The target is a CMD domain protein from Pseudomonadota.

Target sequence: MQSAESSDLIDTLLDLKPDSKTWQARQFREKVKNGTQASYEALFSPELHLPLKDRWLVALYASSLMKASELTAHYTEQALLAGIEEKLVHIVSEDHVEDIVKCELNSVLQFTKKLILDPIEGNEEALLTLKESGLSTQDVVVLGQLIGFLAYQIRLVAGLKAMRKLEDAA

Starting binder sequence: MKKKELKKKALKYFREAIKSAKDFNRQEKWLAKLDGKPGKLYKITIEEFIEDFFELIKKVKKFK

Predicted starting complex, target first:
Amino acid sequence: MQSAESSDLIDTLLDLKPDSKTWQARQFREKVKNGTQASYEALFSPELHLPLKDRWLVALYASSLMKASELTAHYTEQALLAGIEEKLVHIVSEDHVEDIVKCELNSVLQFTKKLILDPIEGNEEALLTLKESGLSTQDVVVLGQLIGFLAYQIRLVAGLKAMRKLEDAA
Amino acid sequence: MKKKELKKKALKYFREAIKSAKDFNRQEKWLAKLDGKPGKLYKITIEEFIEDFFELIKKVKKFK
């Protein structure tokens, strides 16, 4: 038996019940639903070289920039559990990232903002800037994939939330 | 919020999601150039994400 009864983040965040049409719509494409959860787990694996704390801050920043309240709350909690100071969490969630002194983290979050708000700015020059701040090629690839996933996740949650509310109004 | 407005909002978000996924395909080209063989941490393809959004749109349209 899979541990699936407790484990899908989006179902949990949106309180999707198995007898709802919104939950069943996700289940219709079960491979995609399970692959979304597996992708989330892979991107936040502690075994990746890009520091896990940085990845939680990227996720917090992306979700807060997009006003995704449920995901913002989740990523705030994950950042605090990972030992990130409340002060840094507030700096990131309030979009004061220019105040971050650590060069690598500052560059990572600036790149996150560029891509989340306007993916066309994720060009070769932006990638070179990340490498000049000290990120390895491996870290840049992980960061790019993480941001792309977050863009997908944020919009999926927003759409499913609206769909759940539509279902509740029916 | 009225049912019509909720329906319109759900459709809007899923359509924006499709556009976003297509835009991030462009980023994948730059990452592949950088690494030569990018590691895929996604456990499904971007095309499968897009197909899922189209199916969700179909289901939203069936309300009422």
């Amino acid at each position: 038996m899979q541990s699936a009864e407790s484990s899908d983040l989006i179902d949990t965040l949106l309180d999707l019940k198995p007898d709802s049409k919104t939950w069943q719509a996700r289940q219709f494409r079960e491979k995609v639903k399970n692959g979304t959860q597996a992708s989330y787990e892979a991107l936040f694996s502690p075994e990746l070289h890009l520091p896990l704390k940085d990845r939680w801050l990227v996720a917090l920043y992306a979700s807060s920039l997009m006003k995704a309240s449920e995901l913002t709350a989740h990523y705030t909690e994950q950042a605090l559990l990972a030992g990130i100071e409340e002060k840094l969490v507030h700096i990131v969630s309030e979009d004061h990232v220019e105040d971050i002194v650590k060069c690598e983290l500052n560059s990572v979050l600036q790149f996150t903002k560029k891509l989340i708000l306007d993916p066309i700015e994720g060009n070769e020059e932006a990638l070179l800037t990340l490498k000049e701040s000290g990120l390895s090629t491996q870290d840049v690839v992980v960061l790019g994939q993480l941001i792309g996933f977050l863009a997908y996740q944020i919009r999926l949650v927003a759409g499913l939330k609206a769909m759940r509310k539509l279902e509740d109004a029916a | 919020m009225k049912k019509k407005e909720l329906k319109k909002k759900a459709l809007k978000y899923f359509r924006e999601a499709i556009k976003s996924a297509k835009d991030f395909n462009r980023q994948e080209k730059w990452l592949a150039k950088l690494d030569g063989k990018p590691g895929k941490l996604y456990k499904i393809t971007i095309e499968e994400f897009i197909e899922d959004f189209f199916e969700l749109i179909k289901k939203v349209k069936k309300f009422k």

All structures and changes in binding described here were predicted by computation, and none was checked experimentally.

## Round 1: Gln27→Phe

Gln27, in the binder's first helix, touched only the target's Leu115. With Phe there, computed binding went up, and this design became the baseline. The ring kept Leu115 and also reached the target's Phe111, Gly122, Leu127 and Gly144. It probably filled a hydrophobic pocket that the polar amide had left underused, with the glycines allowing a close approach.

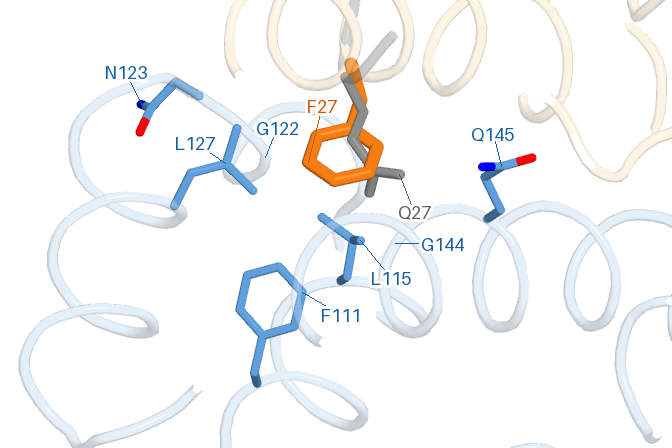
Gln27→Phe near Phe111, Leu115, Leu127 and Gly144, with the old side chain gray, the new one orange and target residues blue. These views use one predicted model apiece and draw its polar contacts as dashes; only those that persist from model to model count as bonds in the text.

## Round 2: Lys43→Met, Leu56→Asp, Lys59→Ile

Binder loop residue Lys43 lay against the target's Gly35 and Ala38 and made a backbone hydrogen bond to Ser39. In the second helix, Leu56 touched target Ala25 and Leu160, and Lys59 touched Ala25 and Phe28. The calculation had no real preference, so the baseline stayed. Met43 kept the lysine's contacts, Asp56 touched only target Met163, and Ile59 traded Phe28 for Met163. Gains and losses may have cancelled.

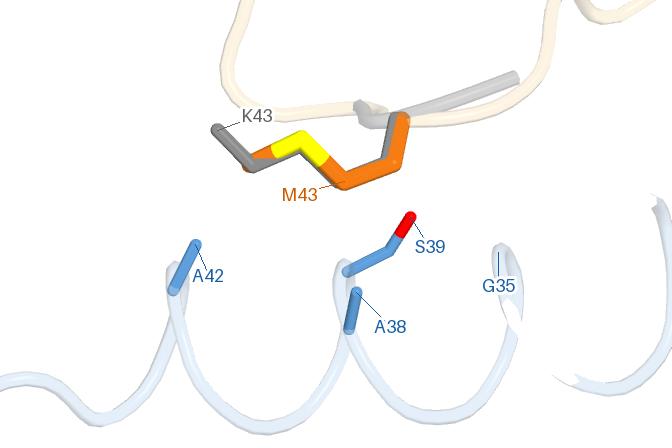
Lys43→Met beside target Gly35, Ala38 and Ser39.

## Round 3: Pro38→Leu, Tyr42→Leu, Phe49→Gln

In the binder's loop, Pro38 touched target Val142, while Tyr42 touched Leu43, Gln145 and Phe149 and hydrogen-bonded to the backbone of the latter two. Phe49, in the second helix, rested on target Tyr152. The calculation favored the combination, and all three substitutions were carried forward.

Leu38 met target Val141 and Gln145, Leu42 kept Leu43 and Phe149 without the hydrogen bonds, and Gln49 stayed on Tyr152. Binder Ile44 gained target Thr36 and Tyr152, while binder Gly39 lost a backbone hydrogen bond to Gln145. The loop may have settled into a better nonpolar fit, but no single substitution can be credited.

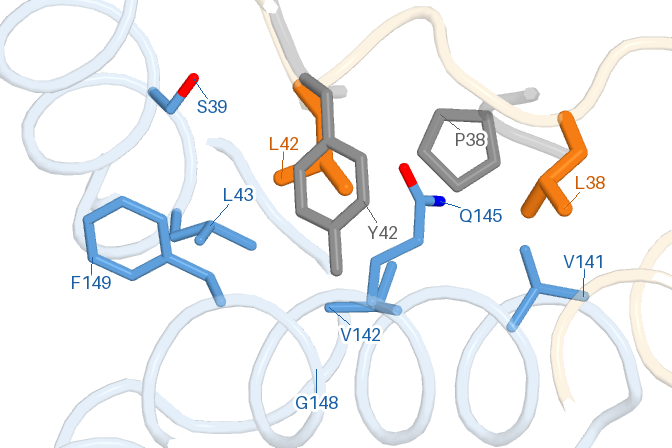
Tyr42→Leu and Pro38→Leu among target Leu43, Val141, Val142, Gln145 and Phe149.

## Round 4: Asp52→Tyr

Asp52, in the binder's second helix, touched target Arg29 and Val32. Computed binding held about level, and the substitution was dropped. Tyr52 added target Arg26 and Leu156, but binder Ile44 lost Thr36 and binder Leu56 lost Leu160, which may have offset the larger footprint.

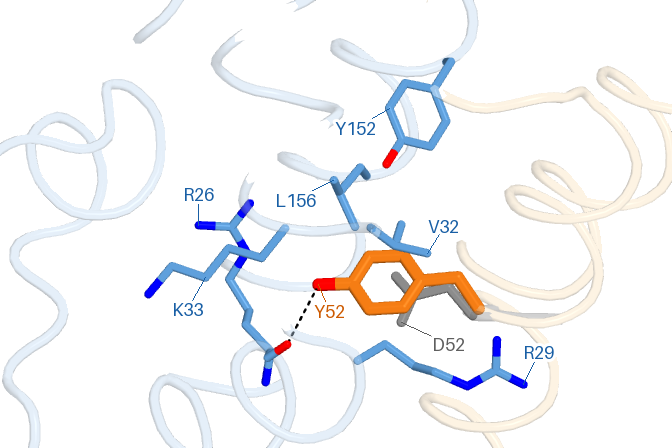
Asp52→Tyr near target Arg26, Arg29, Val32 and Leu156.

## Round 5: Leu6→Tyr

Early in the binder's first helix, Leu6 sat against target Lys165 and Leu166. By the model, the variant was about as likely to bind as the baseline, which was kept. Tyr6 touched the same residues, so its ring apparently offered little that leucine had not.

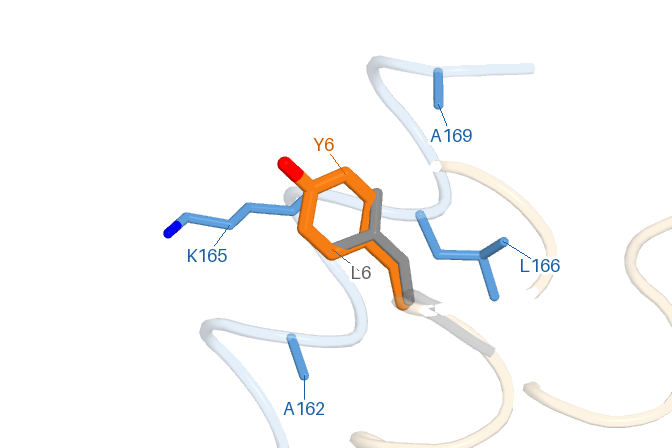
Leu6→Tyr beside target Lys165 and Leu166.

## Round 6: Leu6→Tyr, Phe14→Tyr, Ser20→Tyr

Along the binder's first helix, Leu6 touched target Lys165 and Leu166, Phe14 touched Gly159 and Leu160, and Ser20 hydrogen-bonded to Arg155. The three tyrosines left computed binding essentially unchanged and were not kept.

Tyr6 added target Ala169, and Tyr14 hydrogen-bonded to the backbone of Gly159 and Leu160. Tyr20 bonded to the backbone of Leu115 and reached Ile116, Pro119 and Ala151. However, binder Phe24 lost target Ile147 and Ala151, suggesting that neighboring rings competed for space.

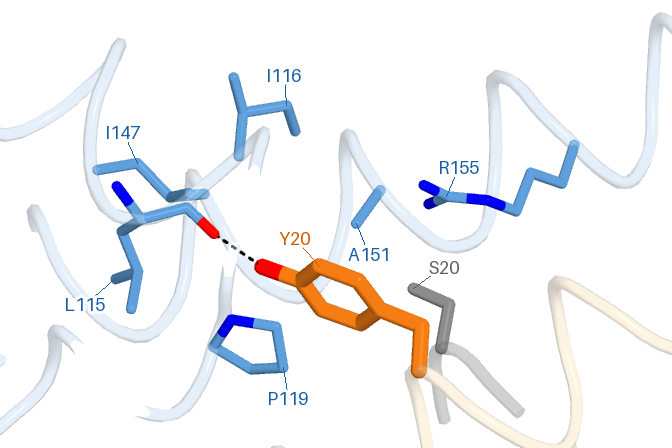
Ser20→Tyr among target Leu115, Ile116, Pro119, Ala151 and Arg155.

## Round 7: Lys3→Arg

Lys3, near the binder's N-terminus, touched the target's last residue, Ala170. Arginine was neither favored nor disfavored by the calculation, and lysine stayed. Arg3 also reached target Leu166 and Ala169, but contacts between chain ends are often mobile and may be worth little.

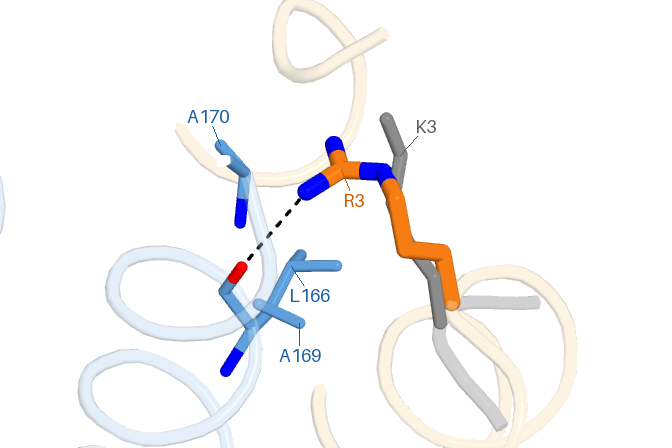
Lys3→Arg near target Leu166, Ala169 and Ala170.

## Round 8: Ser20→Tyr, Asp52→Tyr, Lys59→Gln

The binder's Ser20 hydrogen-bonded to target Arg155, its Asp52 touched Arg29 and Val32, and its Lys59 touched Ala25 and Phe28. Computed binding hardly moved, leaving the baseline in place. Tyr20 again bonded to the target's Leu115 backbone, Tyr52 hydrogen-bonded to Arg26, and Gln59 lost Phe28. Binder Phe24 once more lost Ile147 and Ala151, supporting the idea that Tyr20 gains ground at its neighbor's expense.

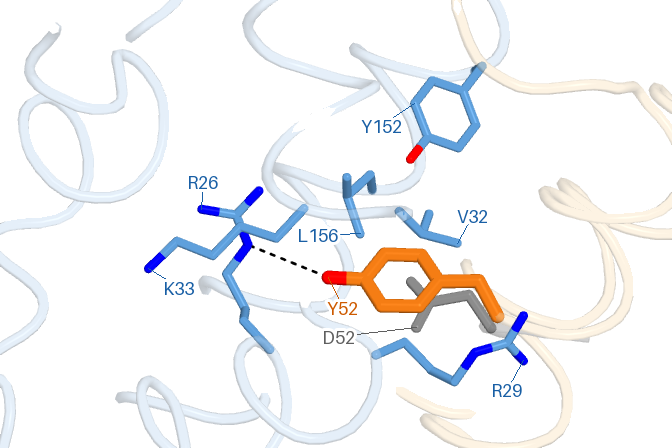
Asp52→Tyr with target Arg26, Arg29, Val32 and Leu156.

## Round 9: Lys43→Leu

Binder Lys43 touched target Gly35 and Ala38, with its backbone bonded to Ser39. The model rated leucine about equal, so it was not adopted. Leu43 lost Gly35 but kept Ala38 and the hydrogen bond. As with methionine, the positive charge seemed dispensable.

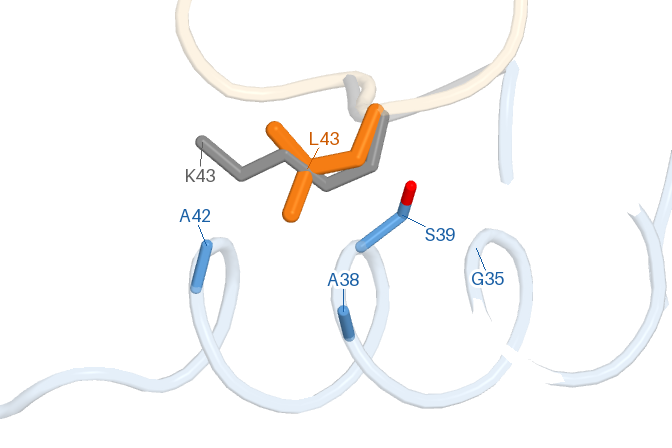
Lys43→Leu beside target Gly35, Ala38 and Ser39.

## Round 10: Glu16→Asp

Glu16, in the binder's first helix, only grazed target Arg155. Shortening it made no appreciable difference to computed binding, and the baseline stood. Asp16 was just as marginal a contact, so neither acid appeared to engage the arginine usefully.

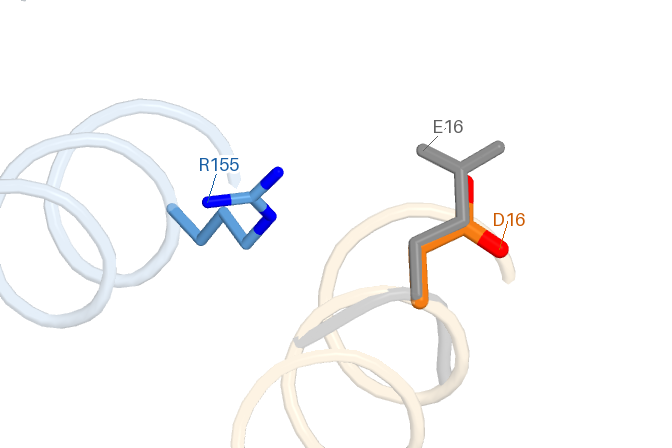
Glu16→Asp near target Arg155.

## Round 11: Gly39→Ser, Lys43→Ser, Phe63→Ile

In the binder, Gly39 brushed target Gln145, and Lys43 met Gly35, Ala38 and Ser39. Phe63, near the C-terminus, touched target Lys21, Met163, Leu166 and Glu167. The calculation put this set level with the baseline, and it was discarded. The new binder Ser39 made a backbone hydrogen bond to Gln145, while Ser43 lost Ala38 and Ile63 kept only Met163 and Leu166. The added bond may have balanced the thinner packing.

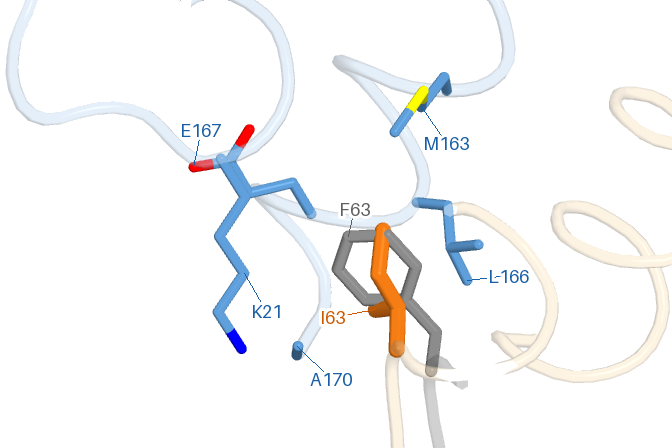
Phe63→Ile near target Lys21, Met163, Leu166 and Glu167.

## Round 12: Asp35→Gly

Asp35, at the start of the binder's loop, made only glancing contact with target Val141. Computed binding stayed much the same without the side chain, and Asp was retained. Gly35 was equally peripheral, and although binder Leu34 gained target Thr137, the position appeared to contribute little.

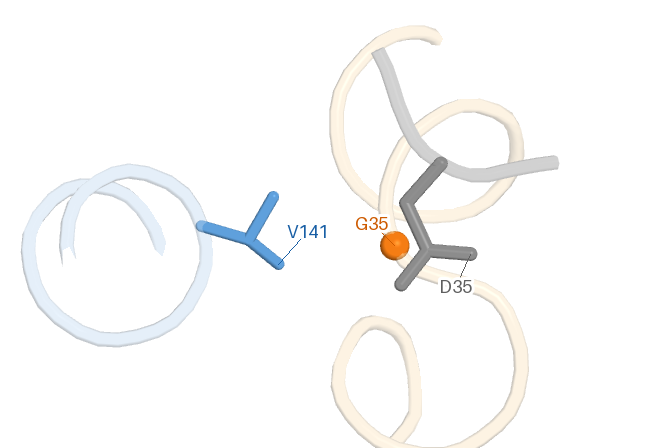
Asp35→Gly near target Val141.

## Round 13: Lys3→Arg, Ile44→Val, Asp52→Tyr

Binder Lys3 touched target Ala170, and Asp52 touched Arg29 and Val32. Ile44, in the loop, nestled among target Val32, Gly35, Thr36 and Tyr152. By the model, this design was no more or less likely to bind, so the baseline remained. Arg3 hydrogen-bonded to the target's Leu166 backbone and Tyr52 reached Leu156, while the shorter Val44 lost Thr36 and Tyr152. Either these effects were small or they offset one another.

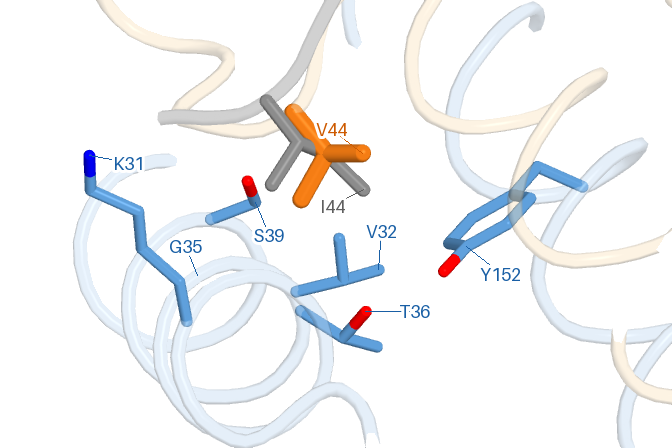
Ile44→Val among target Val32, Gly35, Thr36 and Tyr152.

## Round 14: Leu6→Gln

Binder Leu6 lay against target Lys165 and Leu166. A polar replacement left computed binding about where it was and was not carried forward. Gln6 kept both neighbors. With Leu, Tyr and Gln all comparable, the site probably does not depend on hydrophobic burial.

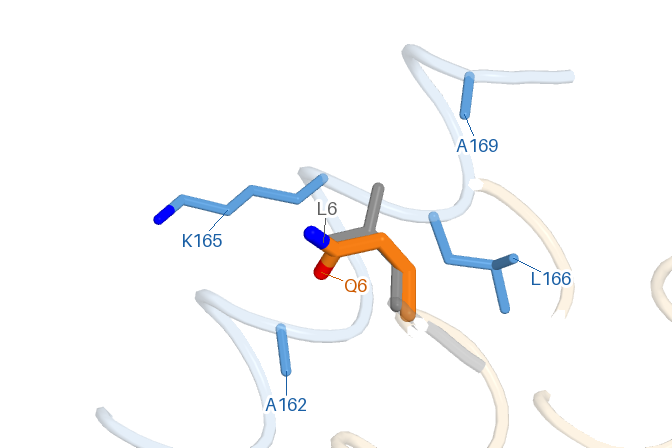
Leu6→Gln beside target Lys165 and Leu166.

## Round 15: Lys43→Ser

Binder Lys43, which touched target Gly35 and Ala38 and bonded to Ser39, was this time changed to serine alone. The calculation was indifferent, and the baseline held. Ser43 lost Ala38 but kept the backbone hydrogen bond, as every variant here had. The main chain likely mattered more than the side chain.

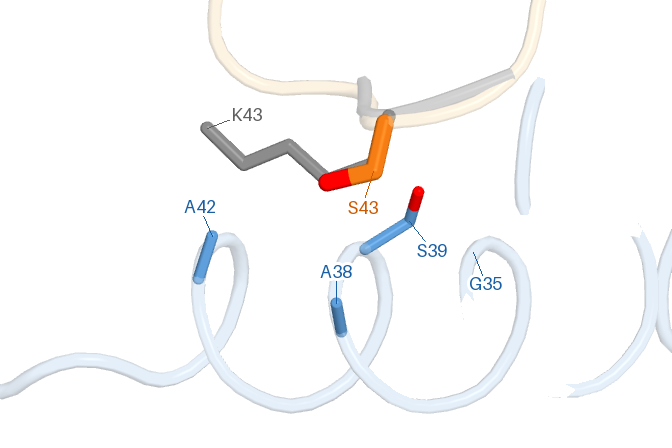
Lys43→Ser beside target Gly35, Ala38 and Ser39.

## Round 16: Leu41→Lys, Lys59→Gln, Phe63→Ile

Binder loop residue Leu41 sat among target Leu43, Leu48, Val142 and Gln145. Binder Lys59 touched Ala25 and Phe28, and Phe63 touched Lys21, Met163, Leu166 and Glu167. Computed binding was about unchanged, and none of the substitutions was kept. Lys41 lost only Val142, its aliphatic stem perhaps standing in for leucine. Gln59 kept its contacts, and Ile63 again gave up Lys21 and Glu167.

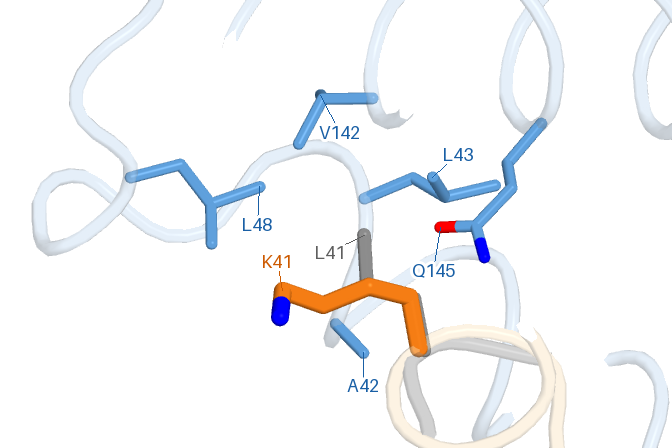
Leu41→Lys among target Leu43, Leu48, Val142 and Gln145.

## Round 17: Phe24→Arg, Leu41→His, Phe63→Ile

Phe24, in the binder's first helix, touched target Leu115, Pro119, Ile147, Gly148 and Ala151. Binder Leu41 met Leu43, Leu48, Val142 and Gln145, and Phe63 met Lys21, Met163, Leu166 and Glu167. The model judged the variant about as likely to bind as the baseline, which stayed.

Arg24 kept target Pro119 and Ala151 and hydrogen-bonded to the Gly148 backbone. His41 lost Leu48 and Val142 but made a backbone hydrogen bond to Gln145, and Ile63 kept Met163 and Leu166. The contacts do not readily explain why losing so much nonpolar packing cost so little.

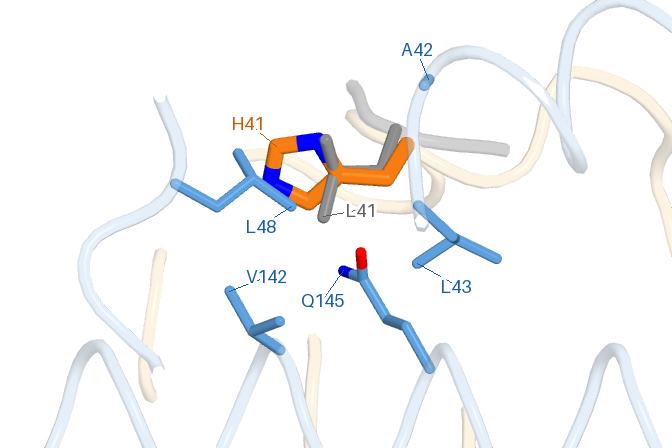
Leu41→His among target Leu43, Leu48, Val142 and Gln145.

## The best design and what the target wants

The best design by prediction came from round 3 and carried Gln27→Phe, Pro38→Leu, Tyr42→Leu and Phe49→Gln.

Final binder sequence: MKKKELKKKALKYFREAIKSAKDFNRFEKWLAKLDGKLGKLLKITIEEQIEDFFELIKKVKKFK

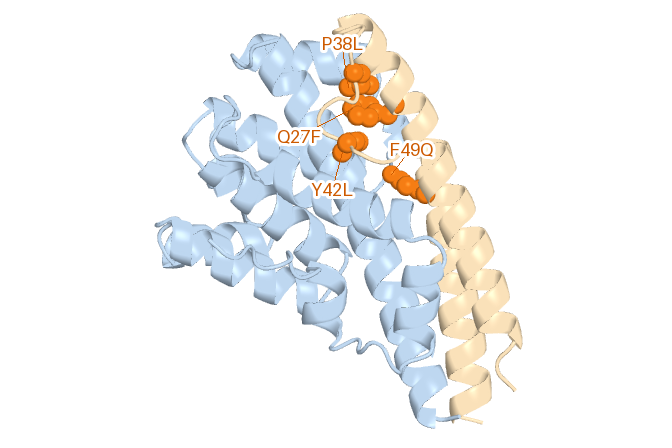
The final complex, with the target pale blue, the binder pale orange and the side chains that differ from the start as orange spheres.

The predictions most clearly favored a large hydrophobic side chain at binder position 27, where Phe filled the pocket formed by target Phe111, Leu115, Leu127 and Gly144. They also favored Leu38, Leu42 and Gln49 as a set, with the leucines facing target Val141, Leu43 and Phe149.

The rest of the modelled interface rested largely on binder Phe14, Phe24, Leu41, Ile44, Phe53 and Phe63, with Glu48 and Glu51 forming salt bridges to target Lys31 and Arg29. Nonpolar and acidic residues, respectively, are sensible defaults there, though none was shown to be essential. Position 43 supplied a backbone hydrogen bond to target Ser39 and accepted varied side chains, and binder positions 3, 6, 16 and 35 tolerated the changes tried.

No variant was clearly disfavored, so the main thing to avoid is bulk that merely trades one contact for another, as tyrosines at binder positions 20 and 52 seemed to do. Designs with extra hydrogen bonds or more contact at the chain ends did no better either. The predictions favored filling an underused hydrophobic pocket while leaving the neighboring contacts intact.